Scientist: A phenylalanine on a helix of our target, profilin from Erysiphe, sits between two loops of the starting nanobody.

The target sequence is: MSWQRALLGSGHVDLATIVGFEDQAIWASSKGFVPSADEIKEIISGLKQTNLDKLRVDGLYIAGERYVLTKSEDRTLIVRKGKEGVVIVKSKKAILIAHYNESMLATNCSFIVEGLADYLEKQGY

The starting nanobody is: QVQLQESGGGLVQPGGSLRLSCAASGRTLPFLIDGWFRQAPGKGREFVASIGWFDGKTDYTDSVKGRFTISRDNAKNTMYLQMNNLKPEDTATYYCARSRSYSDTRDPEKYDHWGQGTQVTVSS

Co-folded model of the target and the binder:
């Protein structure tokens, strides 16, 4: 089972994309949930905490949709659009981008994505 | 709150088989590990088997390797323990459990939710 399918199978993530941190290549993605190259650069800047003021004003775009930054801490960004949102967690080599819909909770999505990030780091990723 | 309910226990002759089920119900919290433990009279809870969420990797205590198989059906939110070639020393109350931690999966103190247990008795 791929890591993207493990996120989706949790019941707390409905769309997921995994990006290589160094090359910004898409390792896996859900159909219709593919960030652009410019969006990936903004995500990385947010993860490095180098553009948070800009993100708080402009929002973060992912696959063409605008989200509002609600949390930035350590290796994690959480952004929201109404009752749905996206949890973004960086591992050593990957950026995990997981969307949760209106029937899901950000905290449960975050737990699964953070768990996968920890698992990947133990595997060297 | 997740509620775990075991079923499938019973009385069986040595060499027989049983399939235990662990159904999860109620409002779900995410978890990372499913496990089976057992407890014989006068003993602590002993690790039997575990299965990981992200990789499906299984682990077994030595005394059940090759005889027991853990599996999971995510669509039914149900975990199973297939027990073959049962021996009298397998007699115990079997508990399913869930952990939110990927480390120390053989340690019962790392499991946050437990079922009520199902009795397995292997009698010659």
């Amino acid at each position: 089972m791929s890591w993207q399918r493990a996120l989706l199978g949790s019941g707390h993530v409905d769309l997921a994309t995994i990006v290589g941190f160094e090359d910004q290549a898409i390792w896996a993605s859900s159909k219709g949930f593919v960030p652009s190259a410019d969006e990936i650069k903004e995500i990385i800047s947010g993860l490095k905490q180098t553009n948070l003021d800009k993100l708080r004003v402009d929002g973060l775009y992912i696959a063409g949709e605008r989200y509002v930054l609600t949390k930035s801490e350590d290796r994690t960004l959480i952004v929201r659009k109404g009752k749905e949102g996206v949890v973004i967690v960086k591992s050593k080599k990957a950026i995990l981008i997981a969307h949760y819909n209106e029937s899901m909770l950000a905290t449960n999505c975050s737990f699964i994505v953070e768990g996968l990030a920890d698992y990947l780091e133990k595997q060297g990723y | 709150q997740v509620q775990l309910q075991e079923s499938g226990g019973g009385l069986v002759q040595p060499g027989g088989s049983l399939r235990l089920s662990c159904a999860a119900s109620g409002r779900t919290l995410p978890f990372l590990i499913d496990g089976w433990f057992r407890q014989a009279p006068g003993k602590g809870r002993e690790f039997v088997a575990s299965i990981g969420w992200f990789d499906g990797k299984t682990d077994y205590t030595d005394s059940v390797k090759g005889r027991f198989t853990i599996s999971r059906d995510n669509a039914k939110n149900t975990m199973y323990l297939q027990m073959n070639n049962l021996k009298p020393e397998d007699t115990a109350t079997y508990y399913c459990a869930r952990s939110r931690s990927y480390s120390d999966t053989r340690d019962p103190e790392k499991y946050d939710h437990w079922g009520q247990g199902t009795q397995v008795t292997v009698s010659s």

What does the site look like?

Colleague: That residue is target F111, on a mostly helical surface that also includes A6, I112 and Y119. The structures are computed, and each outcome reflects how a model rates the interface, with nothing measured in a lab. Numbering runs sequentially along each chain, without an antibody scheme.

Scientist: The first round changes the binder's L32, which rests against target F111 from CDR1. Does L32F make the association less stable?

Colleague: Yes, it is predicted to be far less stable. The variant has no reliable placement on the target, so its contacts are unknown. A ring may be too bulky beside F111. The start remains the running best.

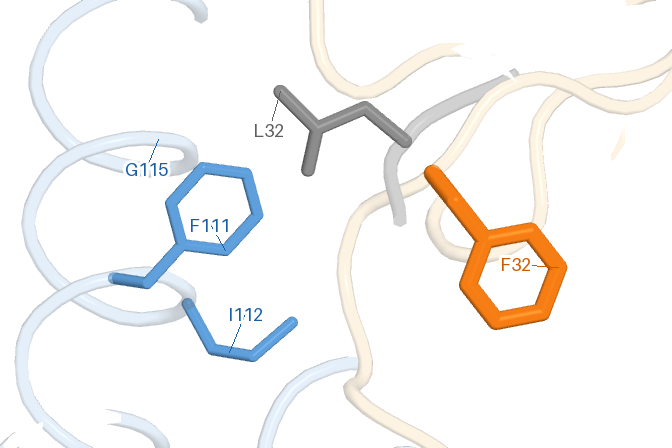
L32F is laid onto the earlier pose, with the old side chain gray, the new one orange, and target F111, I112 and G115 blue. The close-ups each come from a single predicted structure, whose polar contacts are dashed; the discussion ignores those that don't recur across predictions.

Scientist: Binder L32 touches target F111, and Y102 in CDR3 touches target Y119. Should I expect L32Y with Y102D to leave binding intact, or change it?

Colleague: Expect a large change for the worse, with no dependable pose. Crowding at 32 or a charge replacing the ring at 102 could be responsible.

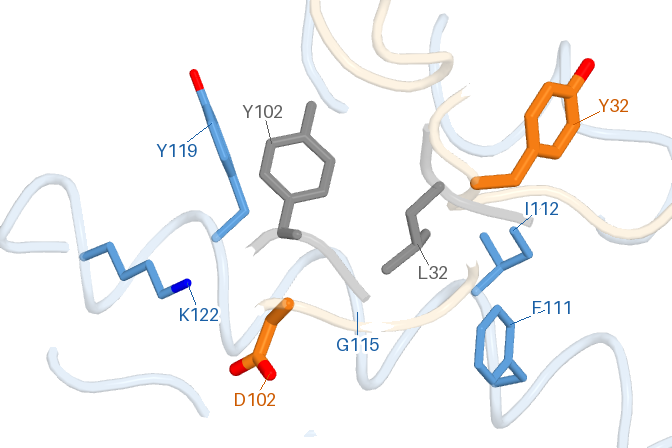
Y102D and L32Y are overlaid on the earlier pose near target F111, Y119 and K122.

Scientist: In CDR2, binder F54 lies among target A6, I112, G115, L116 and Y119, the last shared with binder Y102. Is F54L with Y102V worth synthesizing for tighter binding?

Colleague: No, it is predicted to bind far worse, and its position is uncertain. Both changes keep a nonpolar side chain but shrink it, which may leave gaps.

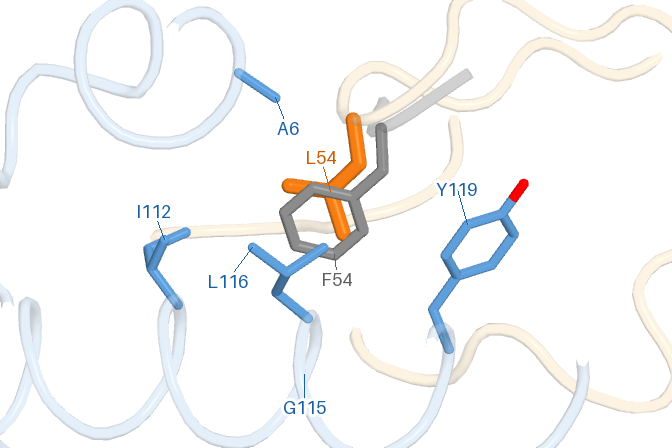
F54L is shown among target A6, I112, G115, L116 and Y119.

Scientist: How would you categorise Y102F alone, at that same contact with target Y119?

Colleague: Affinity-enhancing, by prediction, and it becomes the running best. F102 still leans on Y119. Only the hydroxyl is gone, which suggests that this spot prefers a less polar side chain.

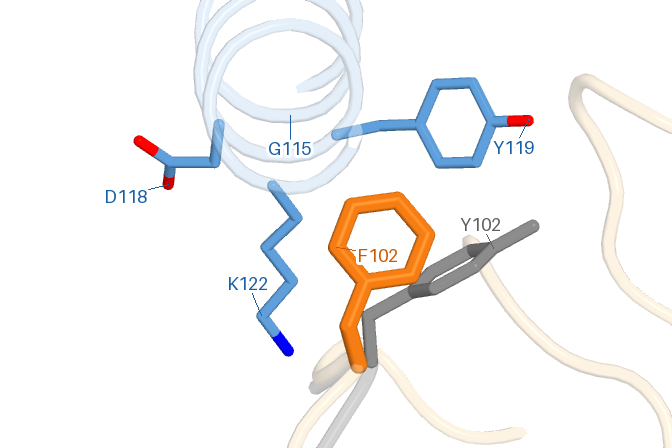
Y102F is shown beside target G115, D118, Y119 and K122.

Scientist: Binder R100, in CDR3, lies against target F111. Does R100L make the association less stable?

Colleague: Yes, far less stable in the model, with no convincing complex. Arginine can lay its long chain and flat, charged tip against an aromatic ring, and leucine may lack the reach or the charge.

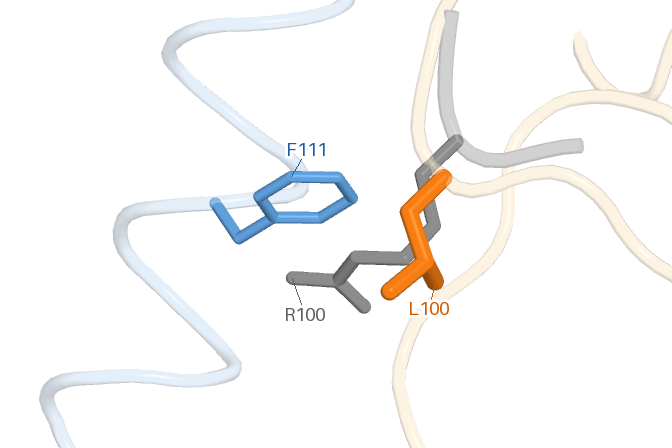
R100L is shown with target F111.

Scientist: Next, R100M changes that F111 contact, while S103W replaces a CDR3 serine that grazes target K122. Is binding left intact?

Colleague: No, predicted binding is much worse, and no trustworthy pose emerges. Methionine is long but uncharged, and tryptophan adds considerable bulk. Either could be the problem.

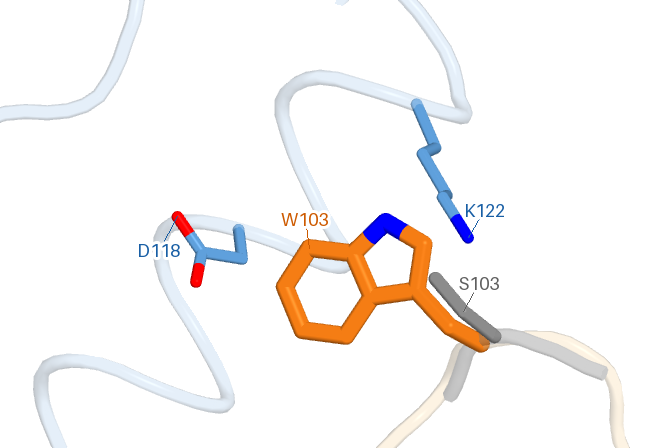
S103W is shown near target D118 and K122.

Scientist: In the running best, binder L32 touches target F111 and G115, and binder R100 also meets F111. Is L32Y with R100S worth making?

Colleague: No, expect far weaker binding. The model cannot place it reliably. Enlarging one partner of F111 while shortening another plausibly spoils the fit around that ring.

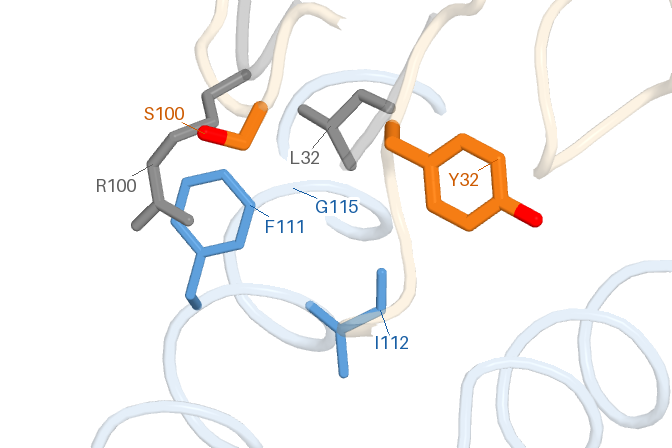
L32Y and R100S are laid onto the earlier pose by target F111, I112 and G115.

Scientist: Binder D55, in CDR2, rests on target Y119 and hydrogen-bonds to it. Categorise D55M together with R100I, at the contact with target F111.

Colleague: Strongly affinity-reducing in the prediction, with the pose unresolved. Both charged residues become hydrophobic, which may sacrifice polar interactions with the target's rings.

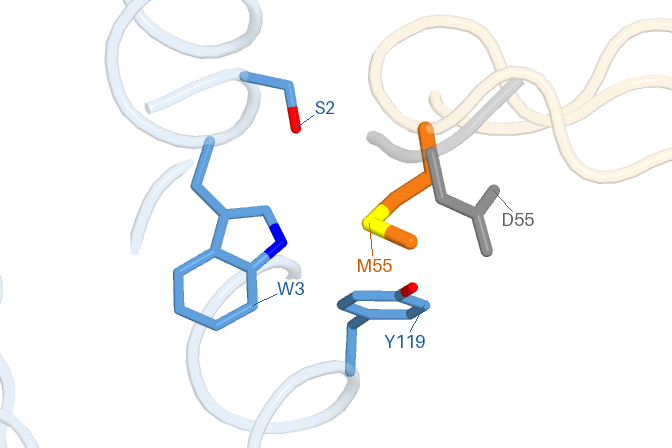
D55M is overlaid on the earlier pose near target S2, W3 and Y119.

Scientist: Binder L29, in CDR1, only brushes target H12 and N108. Does L29A destabilise the association?

Colleague: No, computed stability is about the same. A29 still brushes H12, though no longer N108, so the leucine probably contributes little. The running best keeps L29.

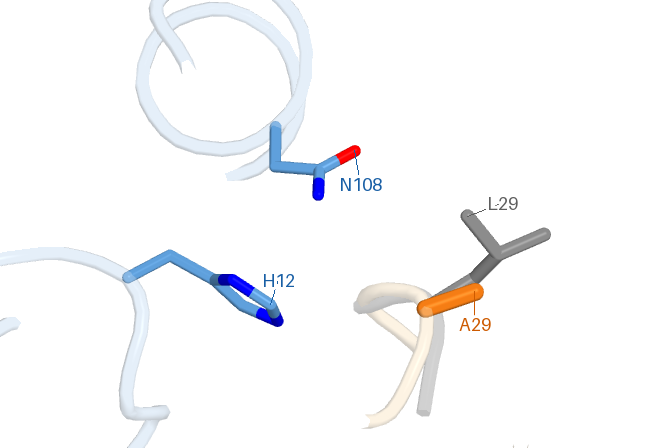
L29A is shown beside target H12 and N108.

Scientist: Binder P30, also in CDR1, nestles against target H12, N108, F111 and I112, while binder D55 bonds to target Y119. Should P30F with D55A leave binding intact?

Colleague: It should change it, much for the worse, according to the prediction. No clear pose remains. Replacing proline may reshape the loop, and alanine cannot make aspartate's hydrogen bond, but the effects cannot be separated.

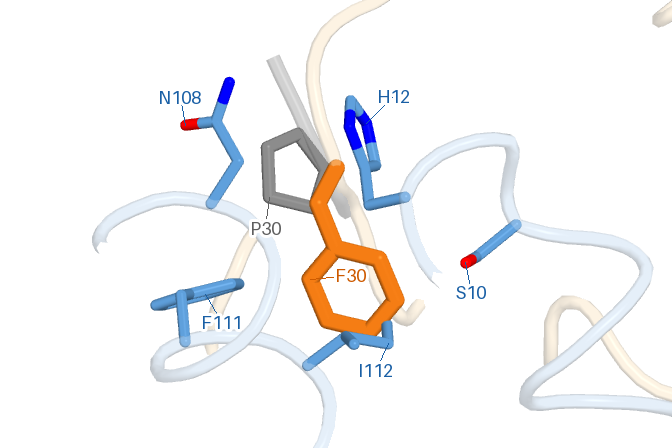
P30F is laid onto the earlier pose among target H12, N108, F111 and I112.

Scientist: Binder F31, in CDR1, skims target F111 and I112, and binder R100 presses on F111. Is F31I with R100G worth synthesizing?

Colleague: No, modelled binding is far worse and the placement unreliable. Glycine removes the side chain at 100 and may loosen CDR3, while the ring at 31 might help support CDR1.

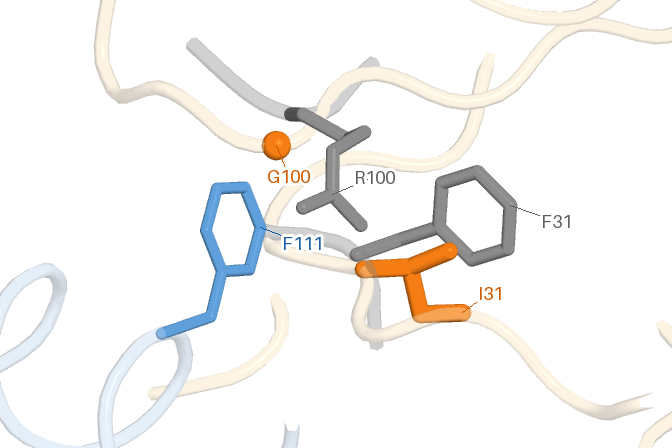
F31I and R100G are shown with target F111.

Scientist: Categorise F54W with D55E. Binder F54 spans the target patch from A6 to Y119, and its neighbour D55 bonds to that tyrosine.

Colleague: Predicted to be sharply affinity-reducing, with no credible pose. Both changes preserve chemical character but add size, so space here may be tight.

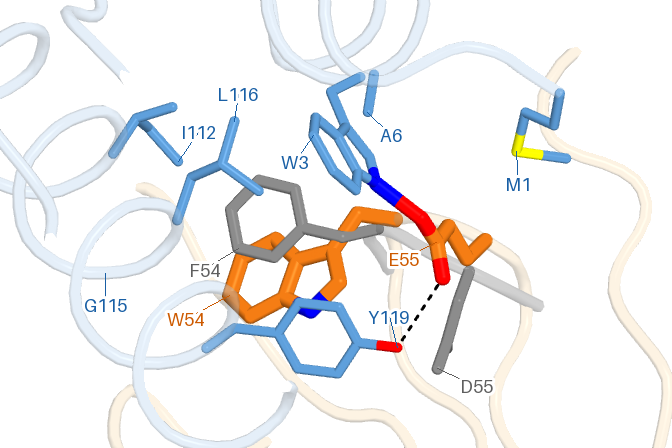
F54W and D55E are shown near target A6, I112, L116 and Y119.

Scientist: Binder W53, in CDR2, hydrogen-bonds to the backbone of target A6 and covers G9 and S10. Binder S103 grazes target K122. Does W53Y with S103D make the association less stable?

Colleague: No, it is predicted to become more stable, and both changes join Y102F in the running best. Y53 bonds to the backbone of target A6 and S10 and sits against A6 and I112. D103 still only grazes K122. The added hydrogen bond may help, as may an acid near lysine, but neither change is tested alone.

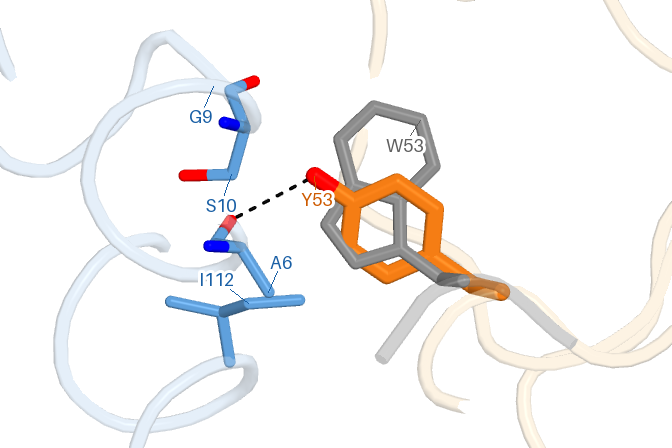
W53Y is shown with target A6, G9, S10 and I112.

Scientist: Binder D55 now simply rests on target Y119, and binder R100 on target F111. Should I expect D55R with R100M to leave binding intact?

Colleague: No, expect it to be far worse, without a settled pose. Reversing the charge at 55, removing it at 100, or both could be at fault.

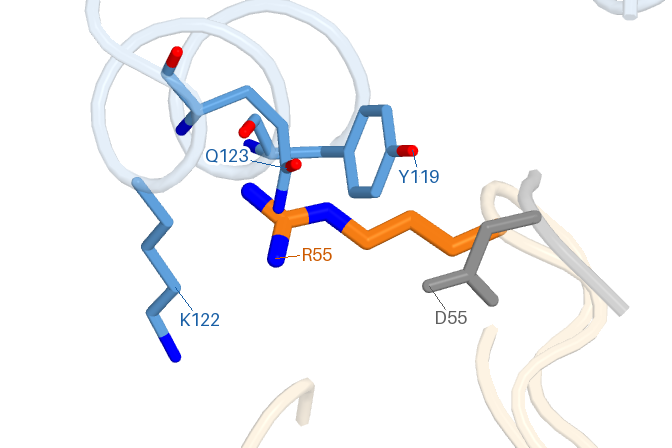
D55R is overlaid on the earlier pose near target Y119, K122 and Q123.

Scientist: Is L32I with F54L worth making? Binder L32 meets target F111, and binder F54 still fills the patch around target G115 and L116.

Colleague: No, it is computed to bind much worse, and its contacts cannot be trusted. F54L is again part of a losing pair, hinting that the ring matters, though isoleucine's different branching could also hurt.

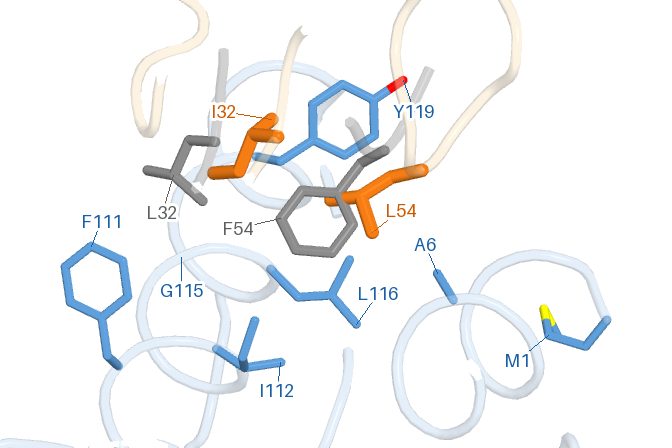
F54L and L32I are shown with target A6, F111, I112, G115, L116 and Y119.

Scientist: Binder G56, in CDR2, has no steady contact, and binder F102 now touches target G115 and Y119. Categorise G56D with F102L.

Colleague: Affinity-enhancing in the model, so both enter the running best. L102 lies against target D118, Y119 and K122, and D56 just reaches target M1. Binder P30 loses its contact with target I112. Leucine may fit this stretch of helix better than a flat ring, but the aspartate could contribute too.

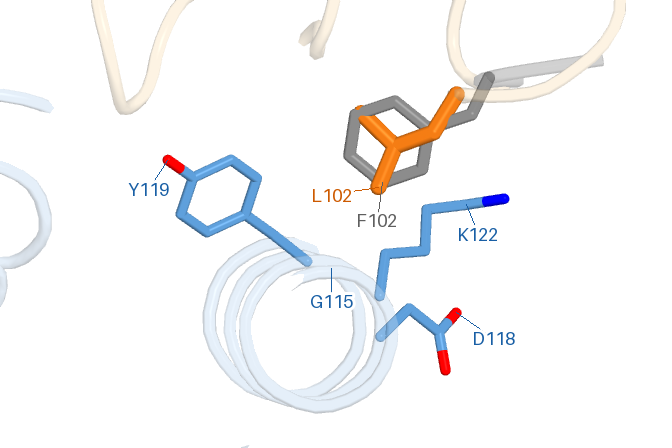
F102L is shown beside target G115, D118, Y119 and K122.

Scientist: Binder L29 brushes target H12 and N108, while binder L32 sits on target F111 and G115. Does L29T with L32Y make the association less stable?

Colleague: Yes, predicted stability falls steeply, and the pose is uncertain. Since position 29 tolerates alanine and every variant with L32Y fares badly, tyrosine is the likelier cause.

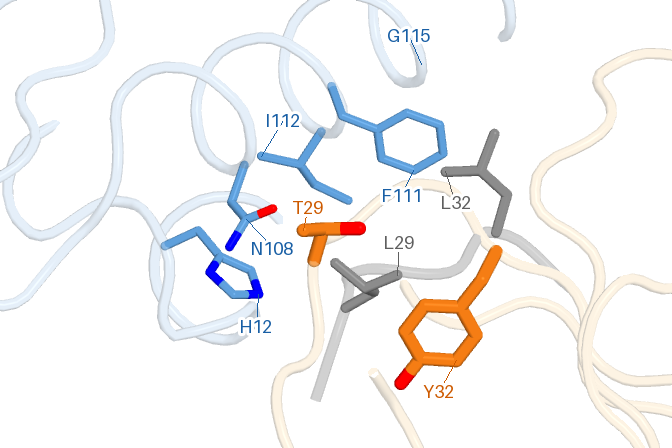
L32Y and L29T are laid onto the earlier pose near target H12, N108, F111 and G115.

Scientist: Binder D55 again hydrogen-bonds to target Y119, and binder R100 still meets target F111. Does D55L with R100L leave binding intact?

Colleague: No, the prediction is far worse, with no reliable arrangement. R100L is damaging alone in an earlier design and may suffice here, so this says little about D55L.

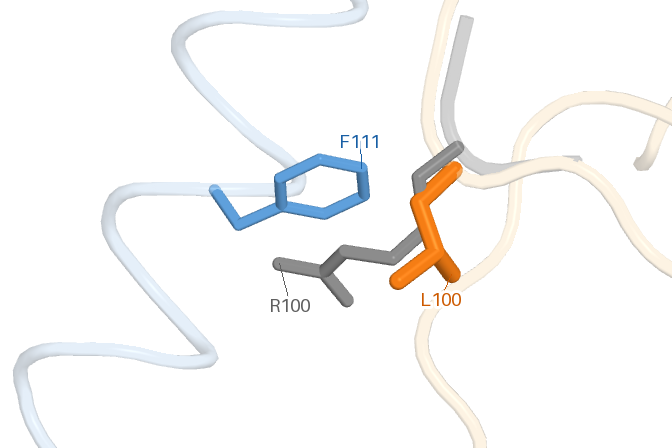
R100L is overlaid on the earlier pose beside target F111.

Scientist: Which design is best overall?

Colleague: The one carrying W53Y, G56D, Y102L and S103D. It is predicted to bind far better than the start, with moderate confidence in its interface. In this complex, binder D103 forms a salt bridge with target K122.

Its sequence is: QVQLQESGGGLVQPGGSLRLSCAASGRTLPFLIDGWFRQAPGKGREFVASIGYFDDKTDYTDSVKGRFTISRDNAKNTMYLQMNNLKPEDTATYYCARSRSLDDTRDPEKYDHWGQGTQVTVSS

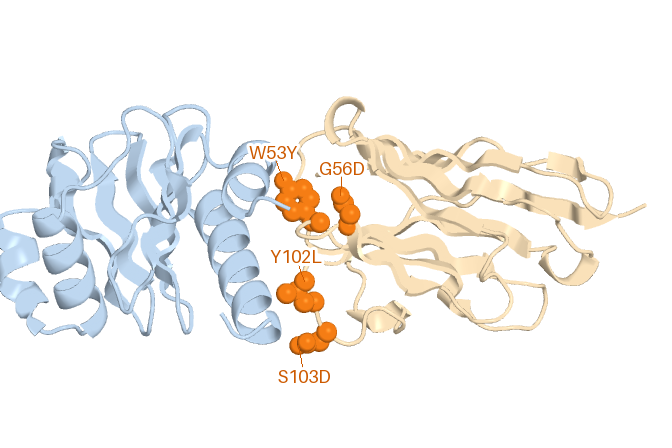
The whole final complex shows the target in pale blue and the binder in pale orange, with side chains that differ from the start as orange spheres.

Scientist: So what does this target want from a binder?

Colleague: The predictions favor closely fitted side chains along its helices. Around target F111, they favor the binder's compact P30, leucine at 32 and arginine at 100. Binder F54 covers the patch formed by target A6, I112, G115, L116 and Y119, flanked by hydrogen bonds from binder Y53 to the target backbone and from binder D55 to target Y119. At binder 102 they favor a nonpolar residue such as leucine or phenylalanine, with an acid next door facing target K122. The support for Y53, D56, L102 and D103 in the binder comes from paired changes, and position 29 can shrink to alanine with little effect.

The clearest things to avoid are an aromatic ring at binder 32 and replacing R100. Every variant altering binder P30, F54 or D55 also fares far worse, though always alongside another change, so the predictions favor keeping those with less certainty about each.